# Nanobody designs against archaeal CutA

The target was the archaeal divalent-cation tolerance protein CutA.

Target sequence: MKPLLIYITASTKQEAEQISEILIKKKLASCVNILPEIQSHYIWNGKLQKEKEVLMLVKTFDAKYKQVESTIKKIHSYETPCIVAIPIIKGNEAYLRWSKQCM

Starting nanobody, numbered sequentially along the chain: QVQLQESGGGLVQAGESLRLSCAASGGISRIHLMGWFRQAPGKEREFVASIIVKTGSTYAMDFVKGRFTISRDNSKNTLYLQMNSLKPEDTAVYYCAAYVRVGGNPNHGAKEYWGQGTQVTVSS

A model of the two together, with the target as the first chain:
């Protein structure tokens, strides 16, 4: 099984905490880091937008990805949430072993 | 605009029950998720329980599981929190929240609405 870091943005800290607790309790993630404020710059309807969001970094494994995505899509406040996976190509073996044991 | 009005708070003794209500109006067809939060003096607002409007699926934090039950009356657009076996540590202002999906924007796809809060005080 390959370790993943899933990059997810959310509208509020409370939403991120709710998603995080659900993922941890379902054993779909070993750890979720929450960065409570980021700025997102993007074009929407032809205009530059600058919005505050919350960033979630989800530590998990490739075998869990589909369940993580489907779980988040059911509870996320956005219709089209940013959910993207980043492969962890190397890591501290003791940390990754601990992470796998949480799932 | 979604408007939320809580009611049902008050002063009770430990072990008693209260039922909080949150009436929703204005644009309610777009509400995806509703929930209860609470804020004790000097503490951050904390999540208590939520319900997904379309499916009726509920989620509640472990510290209230078995004691509090979230529910919703679809015909009245009213969210409830039945609070049983109340403890002094449940003393807080309880807030109703609603989350509305505002289209497909992946960076600003939700708007949250809050009620004014209702005080629950549990004496020992």
């Amino acid at each position: 099984m390959k370790p993943l870091l899933i990059y997810i943005t959310a509208s509020t800290k409370q939403e991120a905490e709710q998603i995080s607790e659900i993922l941890i309790k379902k054993k779909l993630a070993s750890c979720v880091n929450i960065l409570p404020e980021i700025q997102s710059h993007y074009i929407w309807n032809g205009k530059l937008q600058k919005e505050k969001e919350v960033l979630m970094l989800v530590k998990t494994f490739d075998a869990k990805y589909k369940q993580v995505e489907s779980t988040i899509k059911k509870i996320h406040s956005y219709e089209t949430p940013c959910i993207v996976a980043i492969p962890i190509i190397k890591g501290n073996e003791a940390y990754l072993r601990w992470s796998k044991q949480c799932m | 605009q979604v408007q939320l009005q809580e009611s049902g708070g008050g002063l009770v003794q430990a072990g008693e029950s209260l039922r909080l209500s949150c009436a929703a109006s204005g644009g309610i067809s777009r509400i995806h998720l509703m929930g209860w939060f609470r804020q004790a003096p000097g503490k951050e607002r904390e999540f208590v329980a939520s319900i997904i409007v379309k499916t009726g699926s509920t989620y509640a934090m472990d510290f209230v599981k078995g004691r509090f039950t979230i529910s919703r009356d679809n015909s009245k657009n009213t969210l409830y929190l039945q609070m049983n076996s109340l403890k002094p540590e449940d003393t807080a202002v309880y807030y109703c929240a609603a989350y509305v999906r505002v289209g497909g924007n992946p960076n600003h796809g939700a708007k949250e609405y809050w009620g004014q809060g209702t005080q629950v005080t549990v004496s020992s």

All structures and binding outcomes here came from prediction rather than measurement.

## 1. A110S+E112Y

A110S+E112Y appeared to raise predicted affinity, and the design became the parent sequence. In CDR3, serine kept alanine's packing against target S77 and Y78 and added hydrogen bonds to target S11 and S77. Tyrosine rested on target T12, which glutamate had only grazed. The pose also shifted, costing binder E44 its salt bridge with target K13, so neither mutation could take the credit alone.

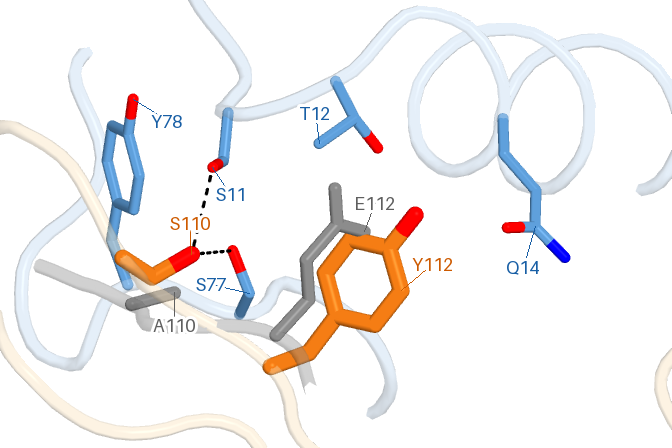
A110S+E112Y near target S11, T12, S77 and Y78, with old side chains gray, new ones orange and target residues blue. Here and below, any dashes link polar atoms that lie close in one sampled model; the text goes by what most predictions agree on, which may be fewer bonds.

## 2. G109M

Per the model, G109M probably lowered affinity sharply, leaving no reliable pose. The CDR3 glycine had hydrogen-bonded through its backbone to target Y78. A side chain here may have crowded the loop or restricted its backbone.

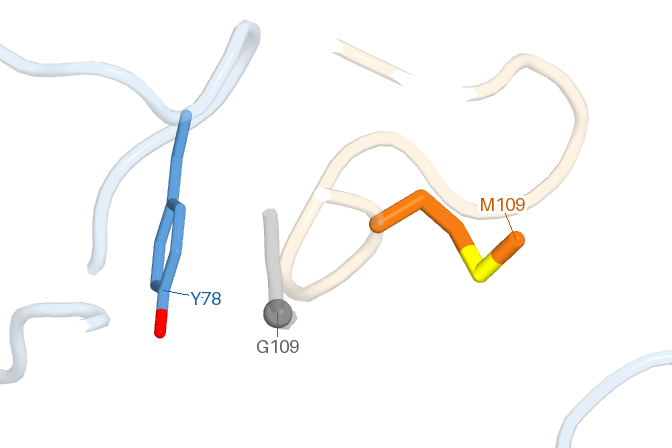
G109M beside target Y78.

## 3. R101G+S110N

With R101G+S110N, the complex was expected to be far less stable, and no pose was dependable. Glycine removed a CDR3 salt bridge to target E79, while asparagine enlarged the serine that had bonded to target S11 and S77. Either could have been responsible.

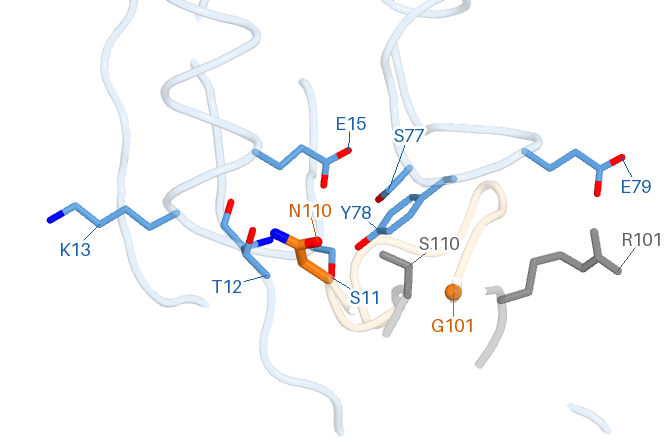
R101G+S110N laid onto the parent's pose, near target S11, S77, Y78 and E79.

## 4. Y99L

The predicted change in binding for Y99L was an increase, and it was carried forward. Both residues at this CDR3 position packed against target S77, but the pose moved, bringing binder I52 onto target I75 and binder Y59 onto target Q18. The smaller leucine may have let the nanobody settle better against the target's helices.

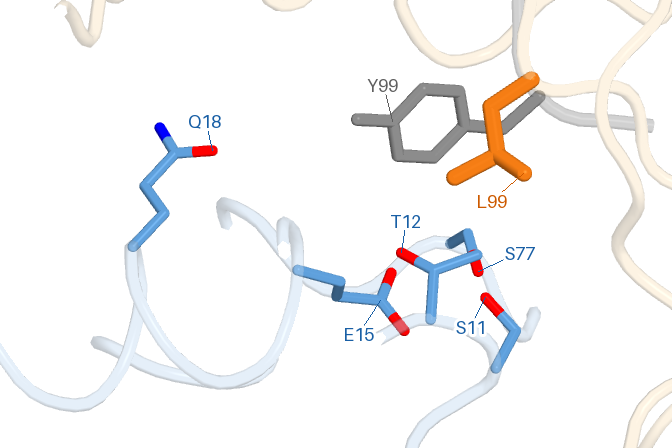
Y99L near target T12, E15 and S77.

## 5. N107S+Y112R

N107S+Y112R made predicted binding weaker and was dropped. In CDR3, serine preserved asparagine's hydrogen bond to the target T80 backbone. Arginine still lay against target T12 and added a hydrogen bond to target Q14. These contacts did not explain the decline.

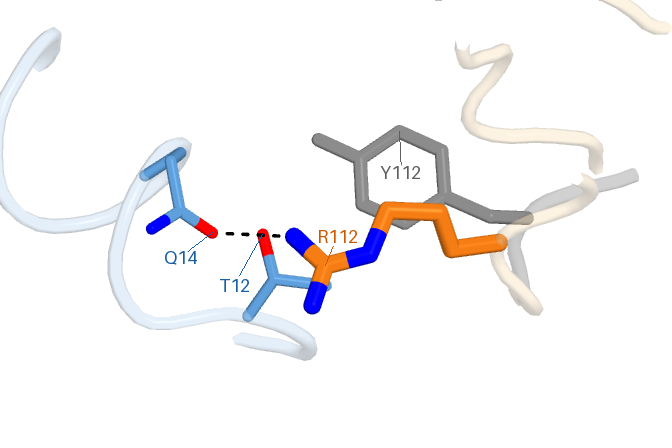
Y112R beside target T12 and Q14.

## 6. S110D+Y112F

In the S110D+Y112F design, modelled binding was far weaker than in the parent sequence, with no convincing pose. Aspartate put a charge where serine had bonded to target S77 and nestled against target Y78, and burying that charge may have been costly. Phenylalanine kept the ring that had covered target T12 but lacked the hydroxyl. The two effects could not be separated.

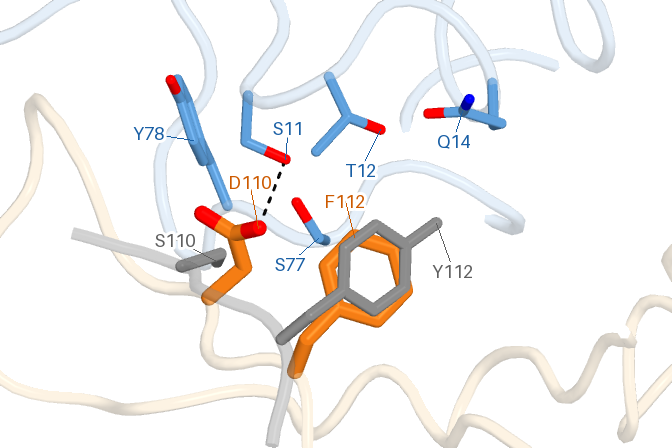
S110D+Y112F near target T12, S77 and Y78.

## 7. I52L

I52L seemed to leave predicted affinity about where it was, so the parent sequence stayed. Both isomers packed against target I75, suggesting that this CDR2 contact tolerated a change in branching.

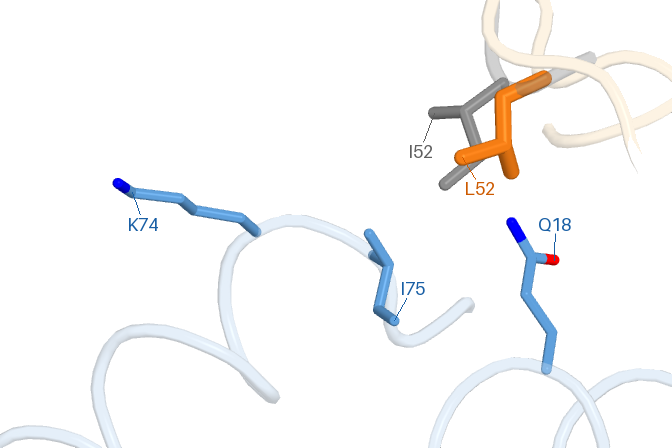
I52L near target Q18, K74 and I75.

## 8. S110A+Y112Q

According to the model, S110A+Y112Q probably reduced affinity, and it was not kept. Alanine still touched target Y78 but could not hydrogen-bond to target S77, and glutamine only brushed target T12. Both losses fitted the idea that the serine hydroxyl and tyrosine ring were useful, without showing which mattered more.

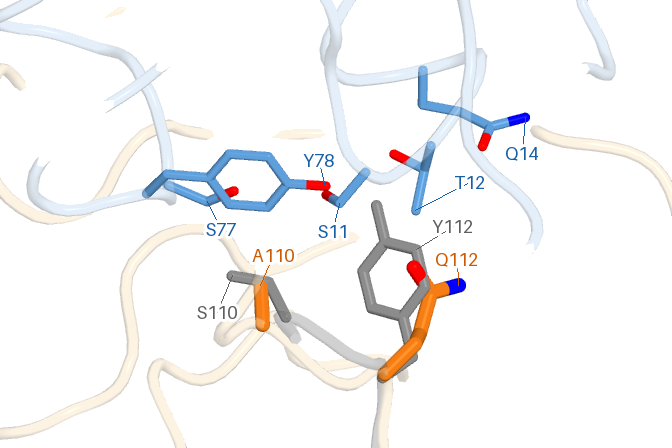
S110A+Y112Q near target T12, S77 and Y78.

## 9. H32F+N107P

Given H32F+N107P, the complex was predicted to be much less stable, and its pose could not be trusted. The CDR1 histidine had packed against target S77 and bonded to the target I75 backbone, while the CDR3 asparagine had bonded to the target T80 backbone. Neither new side chain could hydrogen-bond, and either the bulkier ring or the rigid proline may have fitted poorly.

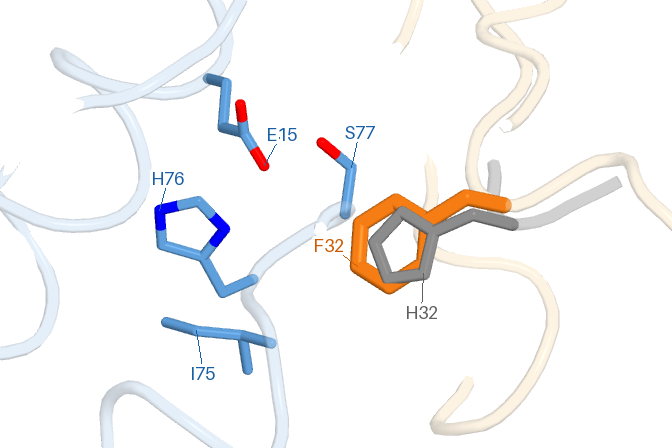
H32F near target I75, H76 and S77.

## 10. T55I+V102P

For T55I+V102P, the computed change was an increase in binding, giving a new parent sequence. In CDR2, isoleucine lightly touched target K74 and I75, where threonine had made no lasting contact. CDR3 position 102 had no consistent contact before or after, though proline may have stiffened the loop. Elsewhere, binder S57 gained a hydrogen bond to target Q18, and binder D62 no longer sat near the like-charged target E21. Neither mutation was isolated.

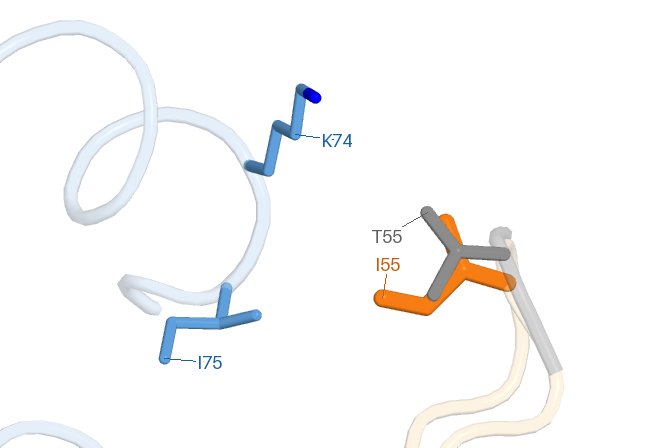
T55I beside target K74 and I75.

## 11. L33W+G109M

L33W+G109M weakened modelled binding and was discarded. Unlike the CDR1 leucine, tryptophan engaged the target, packing against Q14 and bonding to Q18. Methionine lay against target Y42 and E51, whereas glycine had only skimmed target E51 and Y78. The added contacts did not pay off, and binder S57 lost its bond to target Q18.

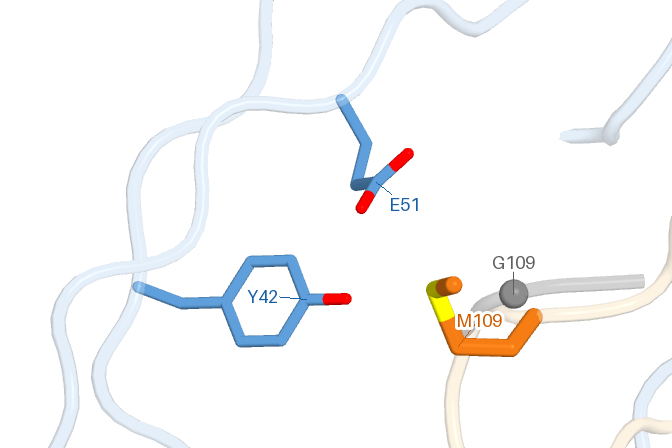
G109M beside target Y42 and E51.

## 12. L33W+S57D

The L33W+S57D design was predicted to bind far more weakly than the parent sequence. Tryptophan only grazed target Q14 and Q18, and the CDR2 aspartate made no stable contact where serine had bonded to target Q18. Both mutations lay near that glutamine and may have interfered with each other.

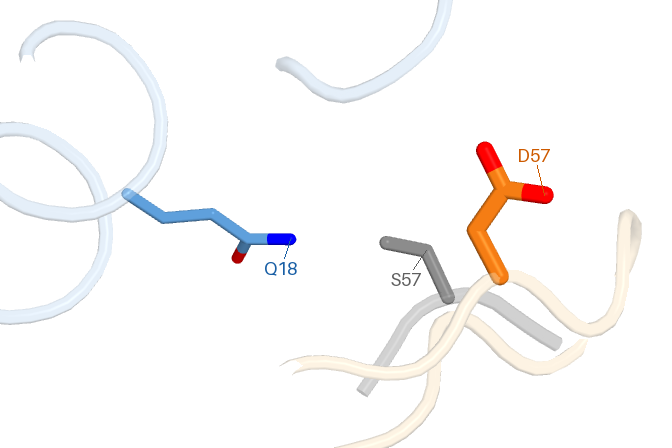
S57D near target Q18.

## 13. G104Y

G104Y appeared to leave predicted affinity much lower and was set aside. The CDR3 glycine had lightly touched target W44, and tyrosine gained a backbone hydrogen bond to it. That contact did not account for the drop, but the loop may have needed glycine's conformational freedom.

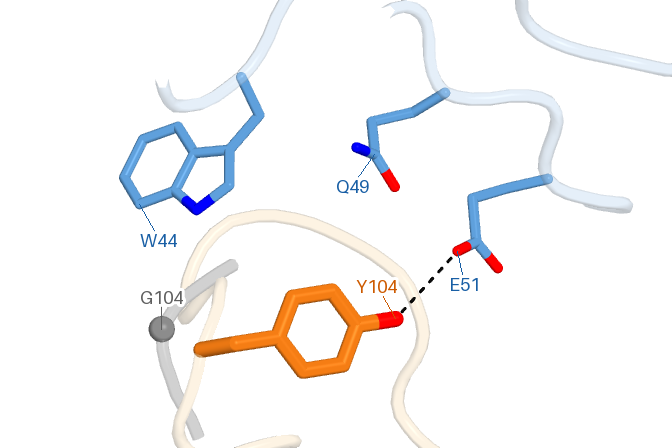
G104Y near target W44, Q49 and E51, with the old binder laid onto the new pose.

## 14. H32M+S57D

Per the model, H32M+S57D probably boosted affinity, and it became the parent sequence. Methionine kept histidine's packing against target S77 but gave up the bond to the target I75 backbone, which was evidently dispensable. Aspartate bonded to target Q18 through both backbone and side chain and packed against target I22. Binder S50 and I52 also engaged that glutamine. Since S57D had fared badly alongside L33W, its value seemed to depend on the accompanying mutation.

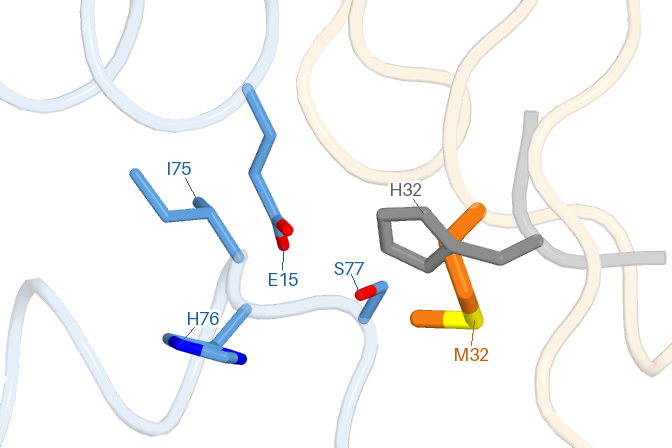
H32M near target I75, H76 and S77.

## 15. N107P

With N107P, the complex was expected to be less stable, so the parent sequence was retained. Proline lost asparagine's hydrogen bond to the target T80 backbone and only skimmed target residues Y78 to P81. Neighboring binder P106 lost its backbone bonds to target E79 and T80, and binder S110 its bond to the target S77 backbone. Proline probably distorted this stretch of CDR3.

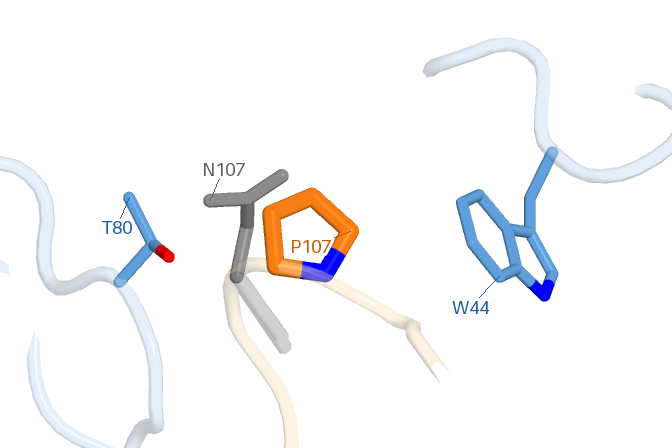
N107P near target W44 and T80.

## 16. N107P+G109M

The predicted change for N107P+G109M was a large decrease in binding, and the design was not kept. Proline packed against target W44 and took over the backbone bonds to target E79 and T80 that binder P106 lost. Methionine traded glycine's backbone bond to target E51 for packing against target Y42, E51 and E53. The rearranged loop fared worse than with N107P alone, again suggesting that position 109 suited glycine.

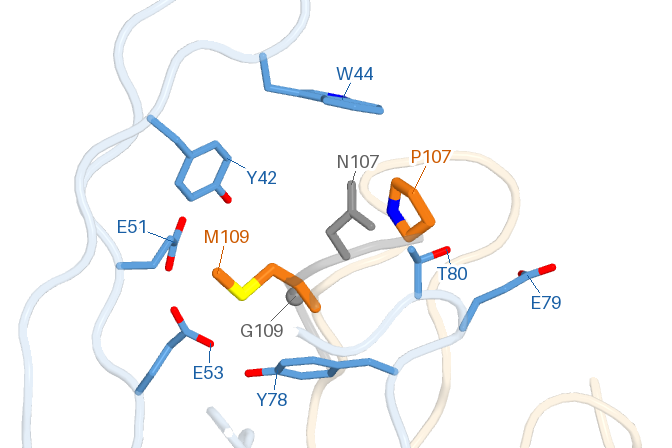
N107P+G109M near target Y42, W44, E51, E79 and T80.

## What the predictions favored

The best design came from H32M+S57D and carried H32M+T55I+S57D+Y99L+V102P+A110S+E112Y overall. It had a confidently modelled interface and far better predicted binding than the starting nanobody.

Final sequence: QVQLQESGGGLVQAGESLRLSCAASGGISRIMLMGWFRQAPGKEREFVASIIVKIGDTYAMDFVKGRFTISRDNSKNTLYLQMNSLKPEDTAVYYCAALVRPGGNPNHGSKYYWGQGTQVTVSS

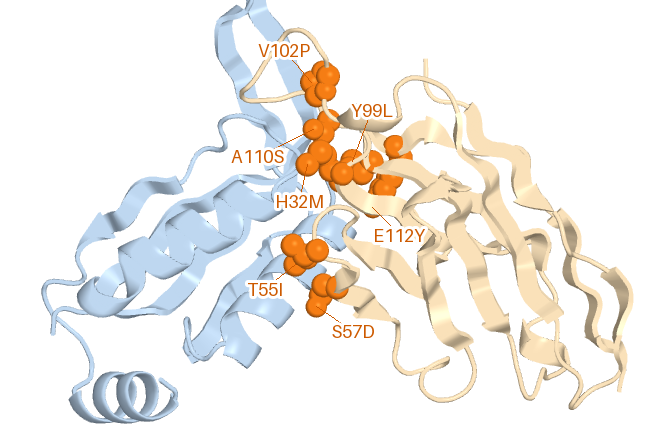
The final complex, with the target pale blue, the binder pale orange and side chains that differ from the start as orange spheres.

On the target's H76 to T80 loop, the predictions favored hydrogen bonds from CDR3, supplied by binder R101, the P106 backbone, N107 and the small hydroxyl side chain of S110. Binder L99, preferred over tyrosine, packed against target T12, E15 and S77, with binder M32 also against target S77. Binder Y112 offered a ring for target T12 and hydrogen bonds to target T12 and Q14. Several of these preferences rested on paired mutations.

On the target's helices, the favored arrangement placed polar binder S50 and D57 around target Q18, with binder Y59 across target E17, Q18 and E21. Target I75 was met by aliphatic side chains: isoleucine or leucine at binder position 52 and isoleucine at 55.

The predictions argued against tyrosine at binder position 104, methionine at 109 and proline at 107. Designs containing L33W, H32F, R101G, or asparagine or aspartate at 110 also lost ground, though always with a second mutation. Bulky residues that added contacts repeatedly fared worse, so the predictions favored preserving the CDR3 glycines and backbone hydrogen bonds over filling more space.